The binder covers a face of a bacterial DksA C4-type domain-containing protein, where strands carrying several basic side chains are flanked by loops and helices. The binder is a 67-residue minibinder that lays two helices across this surface. Nothing here is measured in a lab: every structure and outcome is a computed prediction.

Target sequence: MDKALEQKLIERWPNWFNTEGDVRDTAMPRGFEHGDGWFDILWRLCVDLEPLVAEFEQAAGCQFEILQVKEKFGELRIHVNHANDAIRERIGVAKEEAYRTCEVCGQPGQRREGGWIKTLCDEHAGAHGEHQGSPEFEQQ

Starting binder, the first lead: QITLKELTYMYLDFLDNLDDLYLAAIKQVNGEDNKEIKKKYKKIYYKMYEDFQKIYIQLRKKLKQQQ

Structure prediction before any mutation:
């Protein structure tokens, strides 16, 4: 994702996105491994997680961490160190939203199973092969 | 002895493989259009995900105590 967008998330929730901590304990130094179109989904997710995580950390006696955020097979994948049912359920809602949202631009989209599986709007689905380095598209 | 980094990447690899398996299972059921089977697979998936998170956090605590 664009570095400026990543920094907004990291600076807002620095205890969850521990990129300056021990890199041996997390994949977050790799950044958010998806397109910019899912930024708003992640922002709303983190806002909604604030009260859930506060309650969970108090009850569990451990710090909540987001260890990895990426795309694979057109799916938003968010892996955390520990969670309760409420946190897992809210993450599930964000994943369902991402299935309906273009990874590139954030407009309505759907999974495209031709070639490489992605979640894209009609506009970016037409350009999908170009982003994968097709010789015909690269010559343009 | 396993390191904290090795444990964390093994955990993330497991969850990633679990996600892959779940997507493959749902895709096969979607071809048959059965909501009840999809609901059952979703329940199994979330239970496995939760159980492995519990295992990971327990092992991570033990390794951090040994440092």

## Mutant 1

Q: What happens when the binder takes Leu4→Ile, Leu12→Arg, Asp20→Pro and Arg60→Asp?

A: Predicted affinity is far lower, and no reliable pose emerges. In the lead, Leu12 rests on target Leu67, Gln68 and His79, while Asp20 and Arg60 form salt bridges. Charging a hydrophobic contact, putting proline in a helix and reversing a paired charge could each do harm.

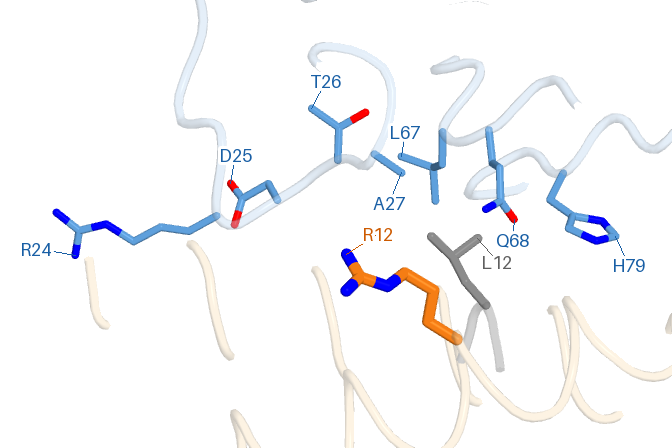
Leu12→Arg, laid onto the lead's pose near target Leu67, Gln68 and His79, with the old side chain gray, the new one orange and target residues blue. Only one of the repeated predictions is pictured each time, with dashes for its possible hydrogen bonds; the text goes by what most predictions agree on, which may be fewer bonds.

## Mutant 2

Q: How do Lys5→Glu, Tyr9→Phe and Leu12→Ser fare in the first helix?

A: They underperform badly in silico, leaving the binder's placement uncertain. Lys5 lies against target Arg24, and Tyr9 against target Ala27 and Arg30. Leu12 is replaced in both mutants so far, suggesting, without isolating it, that its nonpolar bulk matters.

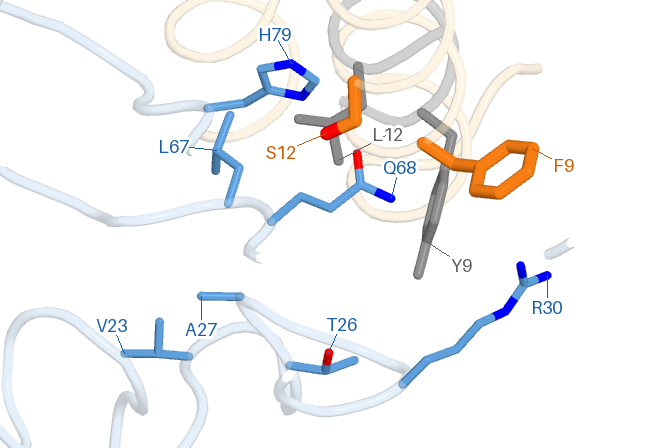
Leu12→Ser and Tyr9→Phe, with target Ala27, Arg30, Leu67, Gln68 and His79.

## Mutant 3

Q: What follows from Asp19→Tyr, Asp20→Trp, Leu23→His and Arg60→Asn?

A: The predicted effect is strongly negative, with no dependable pose. Both binder aspartates pair with target Arg77, and Asp20 also with target Lys72. Aromatic rings cannot replace those charges, and Asn60 cannot keep the salt bridge to target Glu65, so lost charge pairing is a plausible cause.

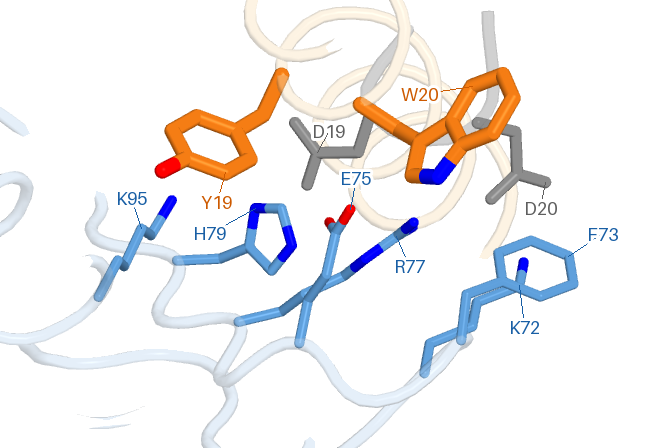
Asp20→Trp and Asp19→Tyr, with target Lys72, Phe73, Glu75 and Arg77.

## Mutant 4

Q: Where do Leu4→Gln, Tyr46→Phe, Met48→Ile and Glu50→Ser leave the binder?

A: It comes out ahead in the prediction, and this mutant becomes the current lead. Glu50 pairs with target Arg88 but sits close to the like-charged target Asp85. Ser50 gives up the salt bridge yet still touches that arginine, perhaps gaining by removing the repulsion. Gln4 only grazes target Asp25, and Phe46 and Ile48 make no lasting contact, so the credit cannot be assigned.

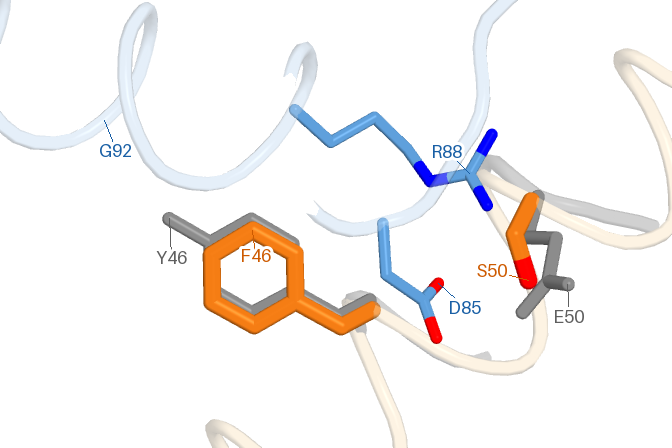
Glu50→Ser and Tyr46→Phe, with target Asp85, Arg88 and Gly92.

## Mutant 5

Q: On this lead, what do Gln4→Leu, Leu23→Met and Ile57→Leu do?

A: Predicted affinity is lower. Met23 trades target Phe73 for Tyr99, Leu4 meets target Arg24, and Leu57 adds target Asn81. Meanwhile binder Tyr49 loses its hydrogen bond and packing with target His79, and Ser50 leaves target Arg88. These losses may outweigh the gains along the first helix.

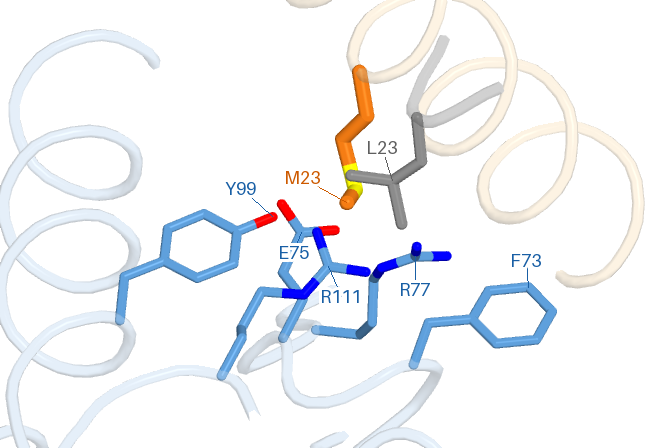
Leu23→Met, with target Phe73, Glu75 and Tyr99.

## Mutant 6

Q: What if Gln4→Leu and Ile57→Leu come with Gln53→Glu?

A: The mutant falls far behind in the prediction. Glu53 turns a hydrogen bond with target Arg88 into a salt bridge, and bonds to the backbone of target Ala83 instead of Val80. Binder Tyr11 also loses its bond to that valine, and Tyr49 its packing on target His79. The contacts do not clearly explain so large a drop.

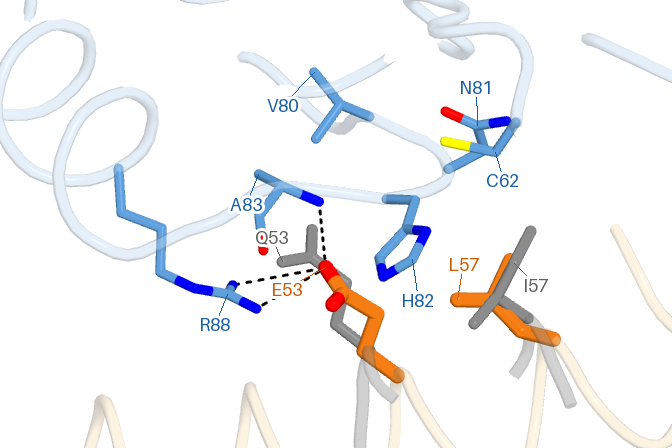
Gln53→Glu and Ile57→Leu, with target Val80, His82, Ala83 and Arg88.

## Mutant 7

Q: And Leu23→Met, Tyr49→Leu and Gln53→Glu together?

A: This mutant outperforms the current lead in silico and replaces it. Met23 keeps target Phe73 and Glu75 while adding Tyr99. Leu49 moves from target His79 to Arg88, which Glu53 holds in a salt bridge, and binder Gln4 gains a hydrogen bond to target Arg24.

Met23 and Glu53 have each appeared in a losing mutant, so context seems to matter. Leu49 may suit this arrangement better than tyrosine, but keeping Gln4 and Ile57 could also contribute.

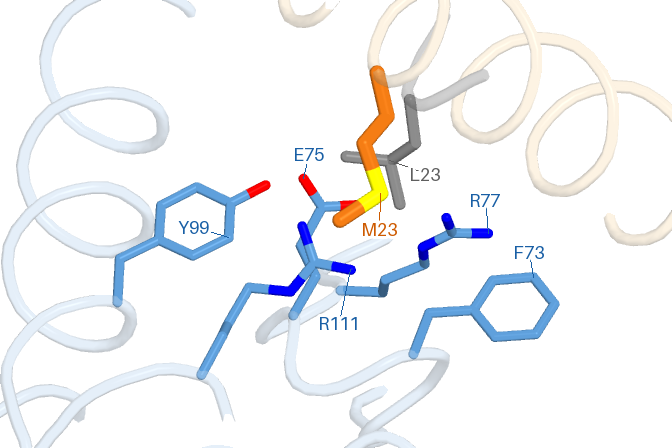
Leu23→Met, with target Phe73, Glu75 and Tyr99.

## Mutant 8

Q: How does the new lead respond to Gln4→His, Lys5→Leu, Asp20→Tyr and Leu49→Glu?

A: Predicted affinity is much lower, and the pose becomes unreliable. Tyr20 cannot form salt bridges with target Lys72 and Arg77, a likely cost. The contacts of binder positions 4 and 5 with target Arg24, and of 49 with target Arg88, are also at stake.

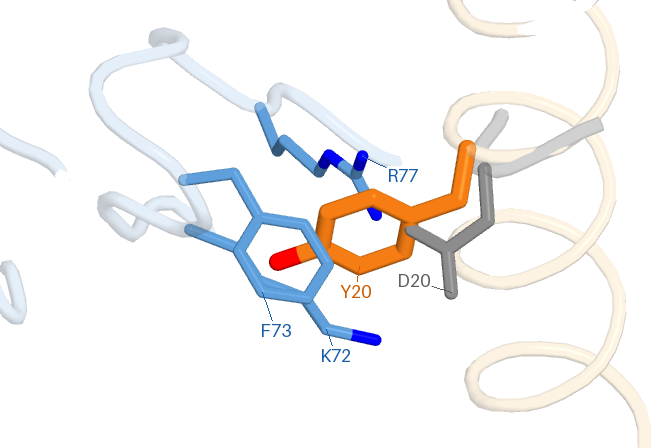
Asp20→Tyr, laid onto the lead's pose beside target Lys72, Phe73 and Arg77.

## Mutant 9

Q: What comes of Gln4→Leu, Ile57→Leu and Arg60→Lys?

A: The predicted effect is about neutral, and the lead stays. Leu4 loses the hydrogen bond to target Arg24, Leu57 keeps target His82 but not Asn81, and Lys60 drops the salt bridges to target Asp25 and Glu65. Binder Lys27 picks up target Phe137. Apparently the lost contacts are dispensable here, or offset.

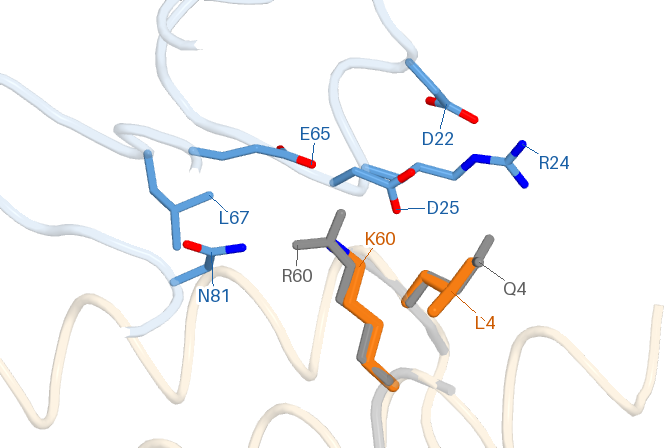
Arg60→Lys and Gln4→Leu, with target Arg24, Asp25 and Glu65.

## Mutant 10

Q: What is the effect of Leu15→Met, Lys27→Glu and Lys64→Phe?

A: The mutant underperforms in silico. Met15 still rests on target His79. Glu27 exchanges a salt bridge with target Glu113 for one with Arg111, removing a like-charge pairing. Phe64 forfeits the salt bridge to target Asp25 and finds no stable partner, which may be the cost.

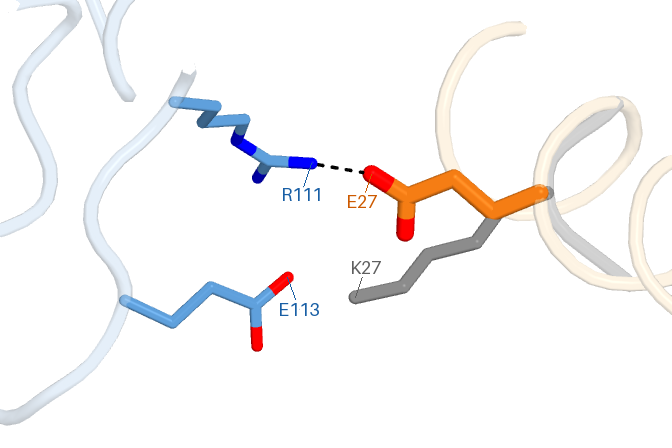
Lys27→Glu, with target Arg111 and Glu113.

## Mutant 11

Q: How do Asp19→His, Phe46→Tyr, Leu49→Pro and Arg60→Asp turn out?

A: They come out far behind in the prediction, without a trustworthy pose. Proline probably distorts the second helix where it meets target Arg88. Asp60 would bring negative charge toward target Asp25 and Glu65, and His19 removes the acid paired with target Lys95.

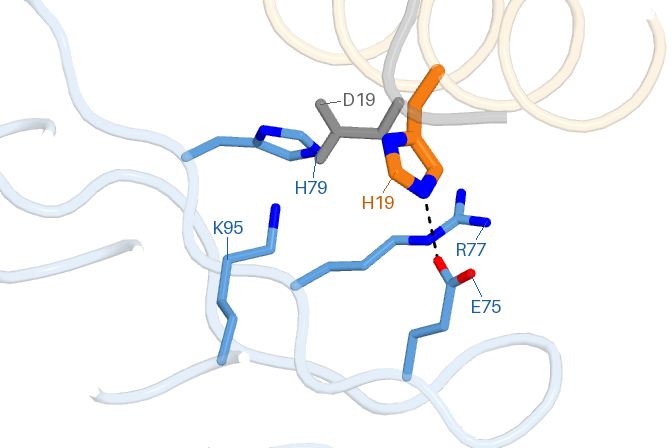
Asp19→His, with target Glu75, Arg77 and Lys95.

## Mutant 12

Q: What do Leu15→Ile, Lys27→Phe, Arg60→Lys and Gln67→Asn bring?

A: The predicted effect is negative. Ile15 keeps target His79, Phe27 trades the salt bridge with target Glu113 for packing on Tyr99 and Arg111, and Asn67 loses a faint touch on target Arg24. Lys60 again drops its salt bridges, as it does in neutral mutant 9, so suspicion falls more on positions 15 and 27.

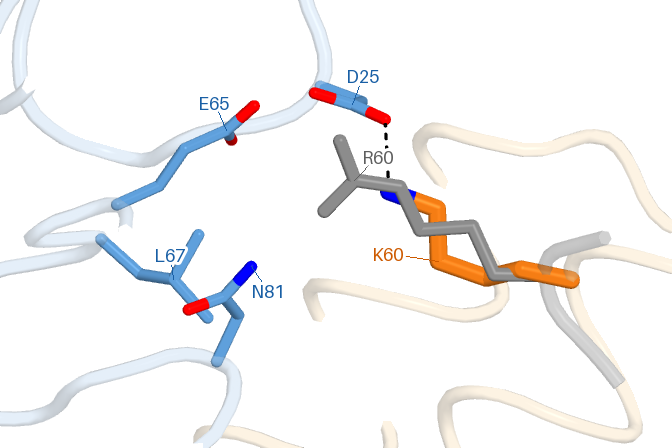
Arg60→Lys, with target Asp25 and Glu65.

## Mutant 13

Q: What about Phe46→Leu, Tyr56→Arg and Gln67→Asn?

A: Predicted affinity is sharply lower, and no convincing pose remains. In the current lead, Phe46 spreads over target Asp85, Arg88 and Glu89, while Tyr56 covers target Leu67 and Asn81. Losing both broad rings may remove too much of the second helix's packing.

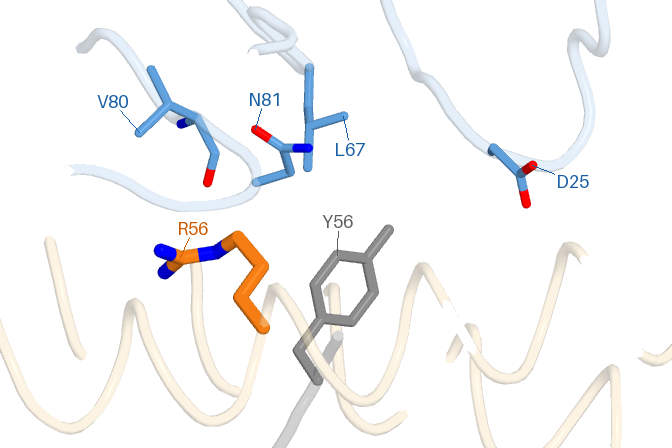
Tyr56→Arg, laid onto the lead's pose near target Leu67 and Asn81.

## Mutant 14

Q: How does the binder fare with Tyr9→Lys, Asp16→His, Asp20→Trp and Phe46→Asn?

A: It underperforms heavily in silico, and its position is unresolved. Asp16 pairs with target Lys70, Lys72 and Arg77, and Asp20 shares the last two. Removing both acids probably leaves this basic cluster unpartnered, though two aromatic contacts are replaced as well.

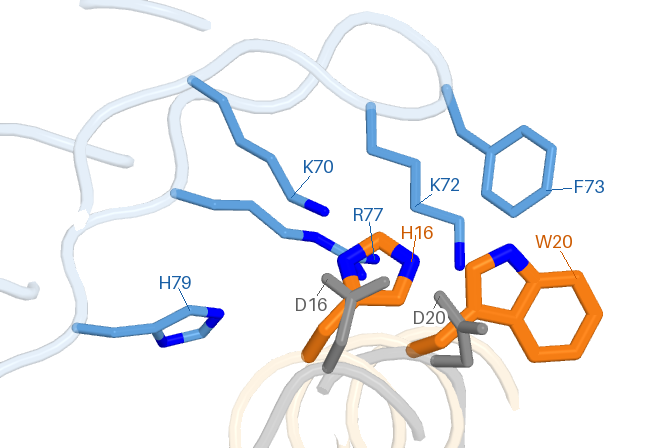
Asp16→His and Asp20→Trp, laid onto the lead's pose beside target Lys70, Lys72 and Arg77.

## Mutant 15

Q: What results from Tyr9→Asp, Glu36→Lys, Ile57→Leu and Arg60→Lys?

A: The mutant comes out roughly level in the prediction, so the lead is kept. Asp9 leaves target Ala27 and Arg30, position 36 stays off the interface, and Leu57 retains target His82. Binder positions 60 and 64 both lose their salt bridges. This edge of the site seems forgiving, which also weakens the salt-bridge explanation for mutant 10.

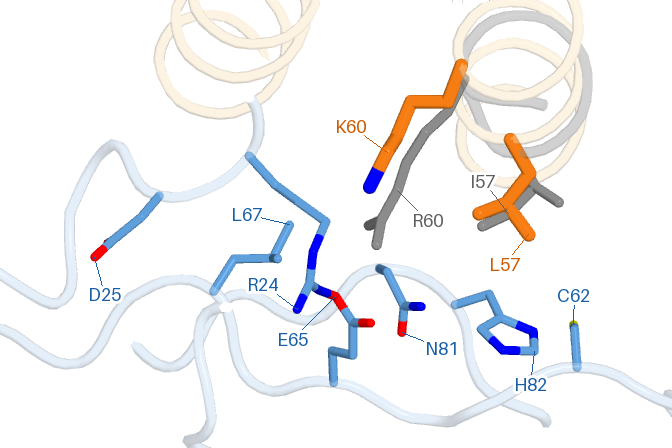
Arg60→Lys and Ile57→Leu, with target Arg24, Asp25, Glu65 and His82.

## Mutant 16

Q: What happens with Lys42→Leu, Phe46→Tyr and Lys64→Arg?

A: Predicted affinity is lower. Tyr46 and Arg64 preserve their predecessors' contacts, but Leu42 loses the salt bridge to target Glu89. Binder Asp19 also parts from target Lys95, and Gln4 from target Arg24. The two lost charge pairs are plausible causes.

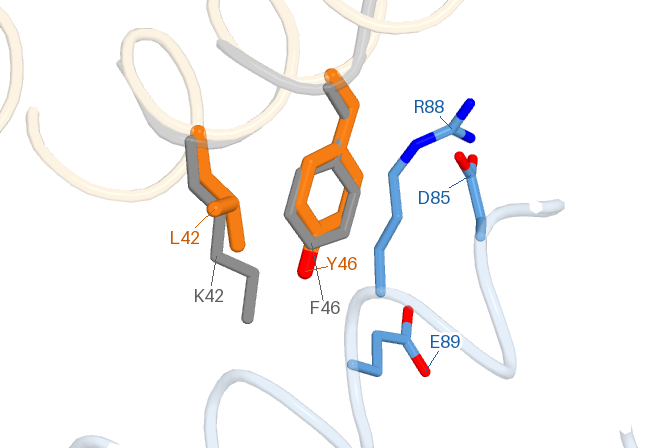
Phe46→Tyr and Lys42→Leu, with target Asp85, Arg88 and Glu89.

## What the target wants

The best design is mutant 7, whose predicted affinity is far higher than the start's and whose modelled interface is confident. It carries Leu4→Gln, Leu23→Met, Tyr46→Phe, Met48→Ile, Tyr49→Leu, Glu50→Ser and Gln53→Glu.

Final sequence: QITQKELTYMYLDFLDNLDDLYMAAIKQVNGEDNKEIKKKYKKIYFKILSDFEKIYIQLRKKLKQQQ

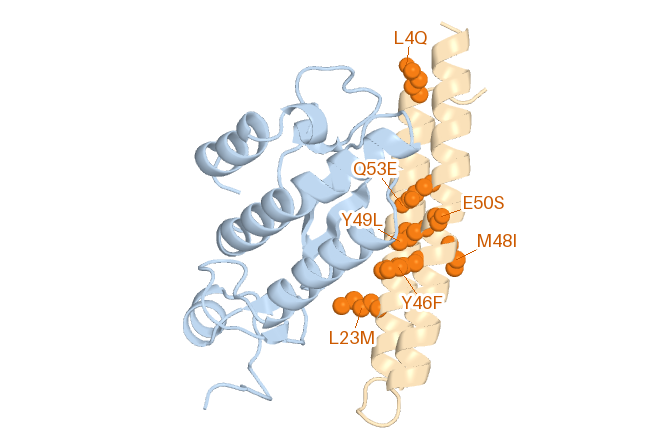
The whole final complex, with the target pale blue, the binder pale orange and side chains that differ from the start as orange spheres.

Since substitutions always come in groups, each preference is an inference. On the binder's first helix, the predictions favor acids at 16 and 20 facing the target's Lys70, Lys72 and Arg77 cluster, and another at 19 near target Lys95. Around them they favor leucines at 12 and 15 against target His79, a flexible nonpolar Met23 by target Phe73 and Tyr99, and Lys27 near target Glu113.

On the second helix, they favor surrounding target Arg88 with aromatic Phe46, aliphatic Leu49 and acidic Glu53, alongside a small, neutral residue at 50. Lys42 pairs with target Glu89, and Tyr56 supplies a ring against target Leu67. Binder positions 4, 9, 57 and 60 tolerate some changes in this lead.

The predictions argue against helical prolines, polar replacements for Leu12, an acid at 60 and, most consistently, giving up the aspartates that face the target's basic strands.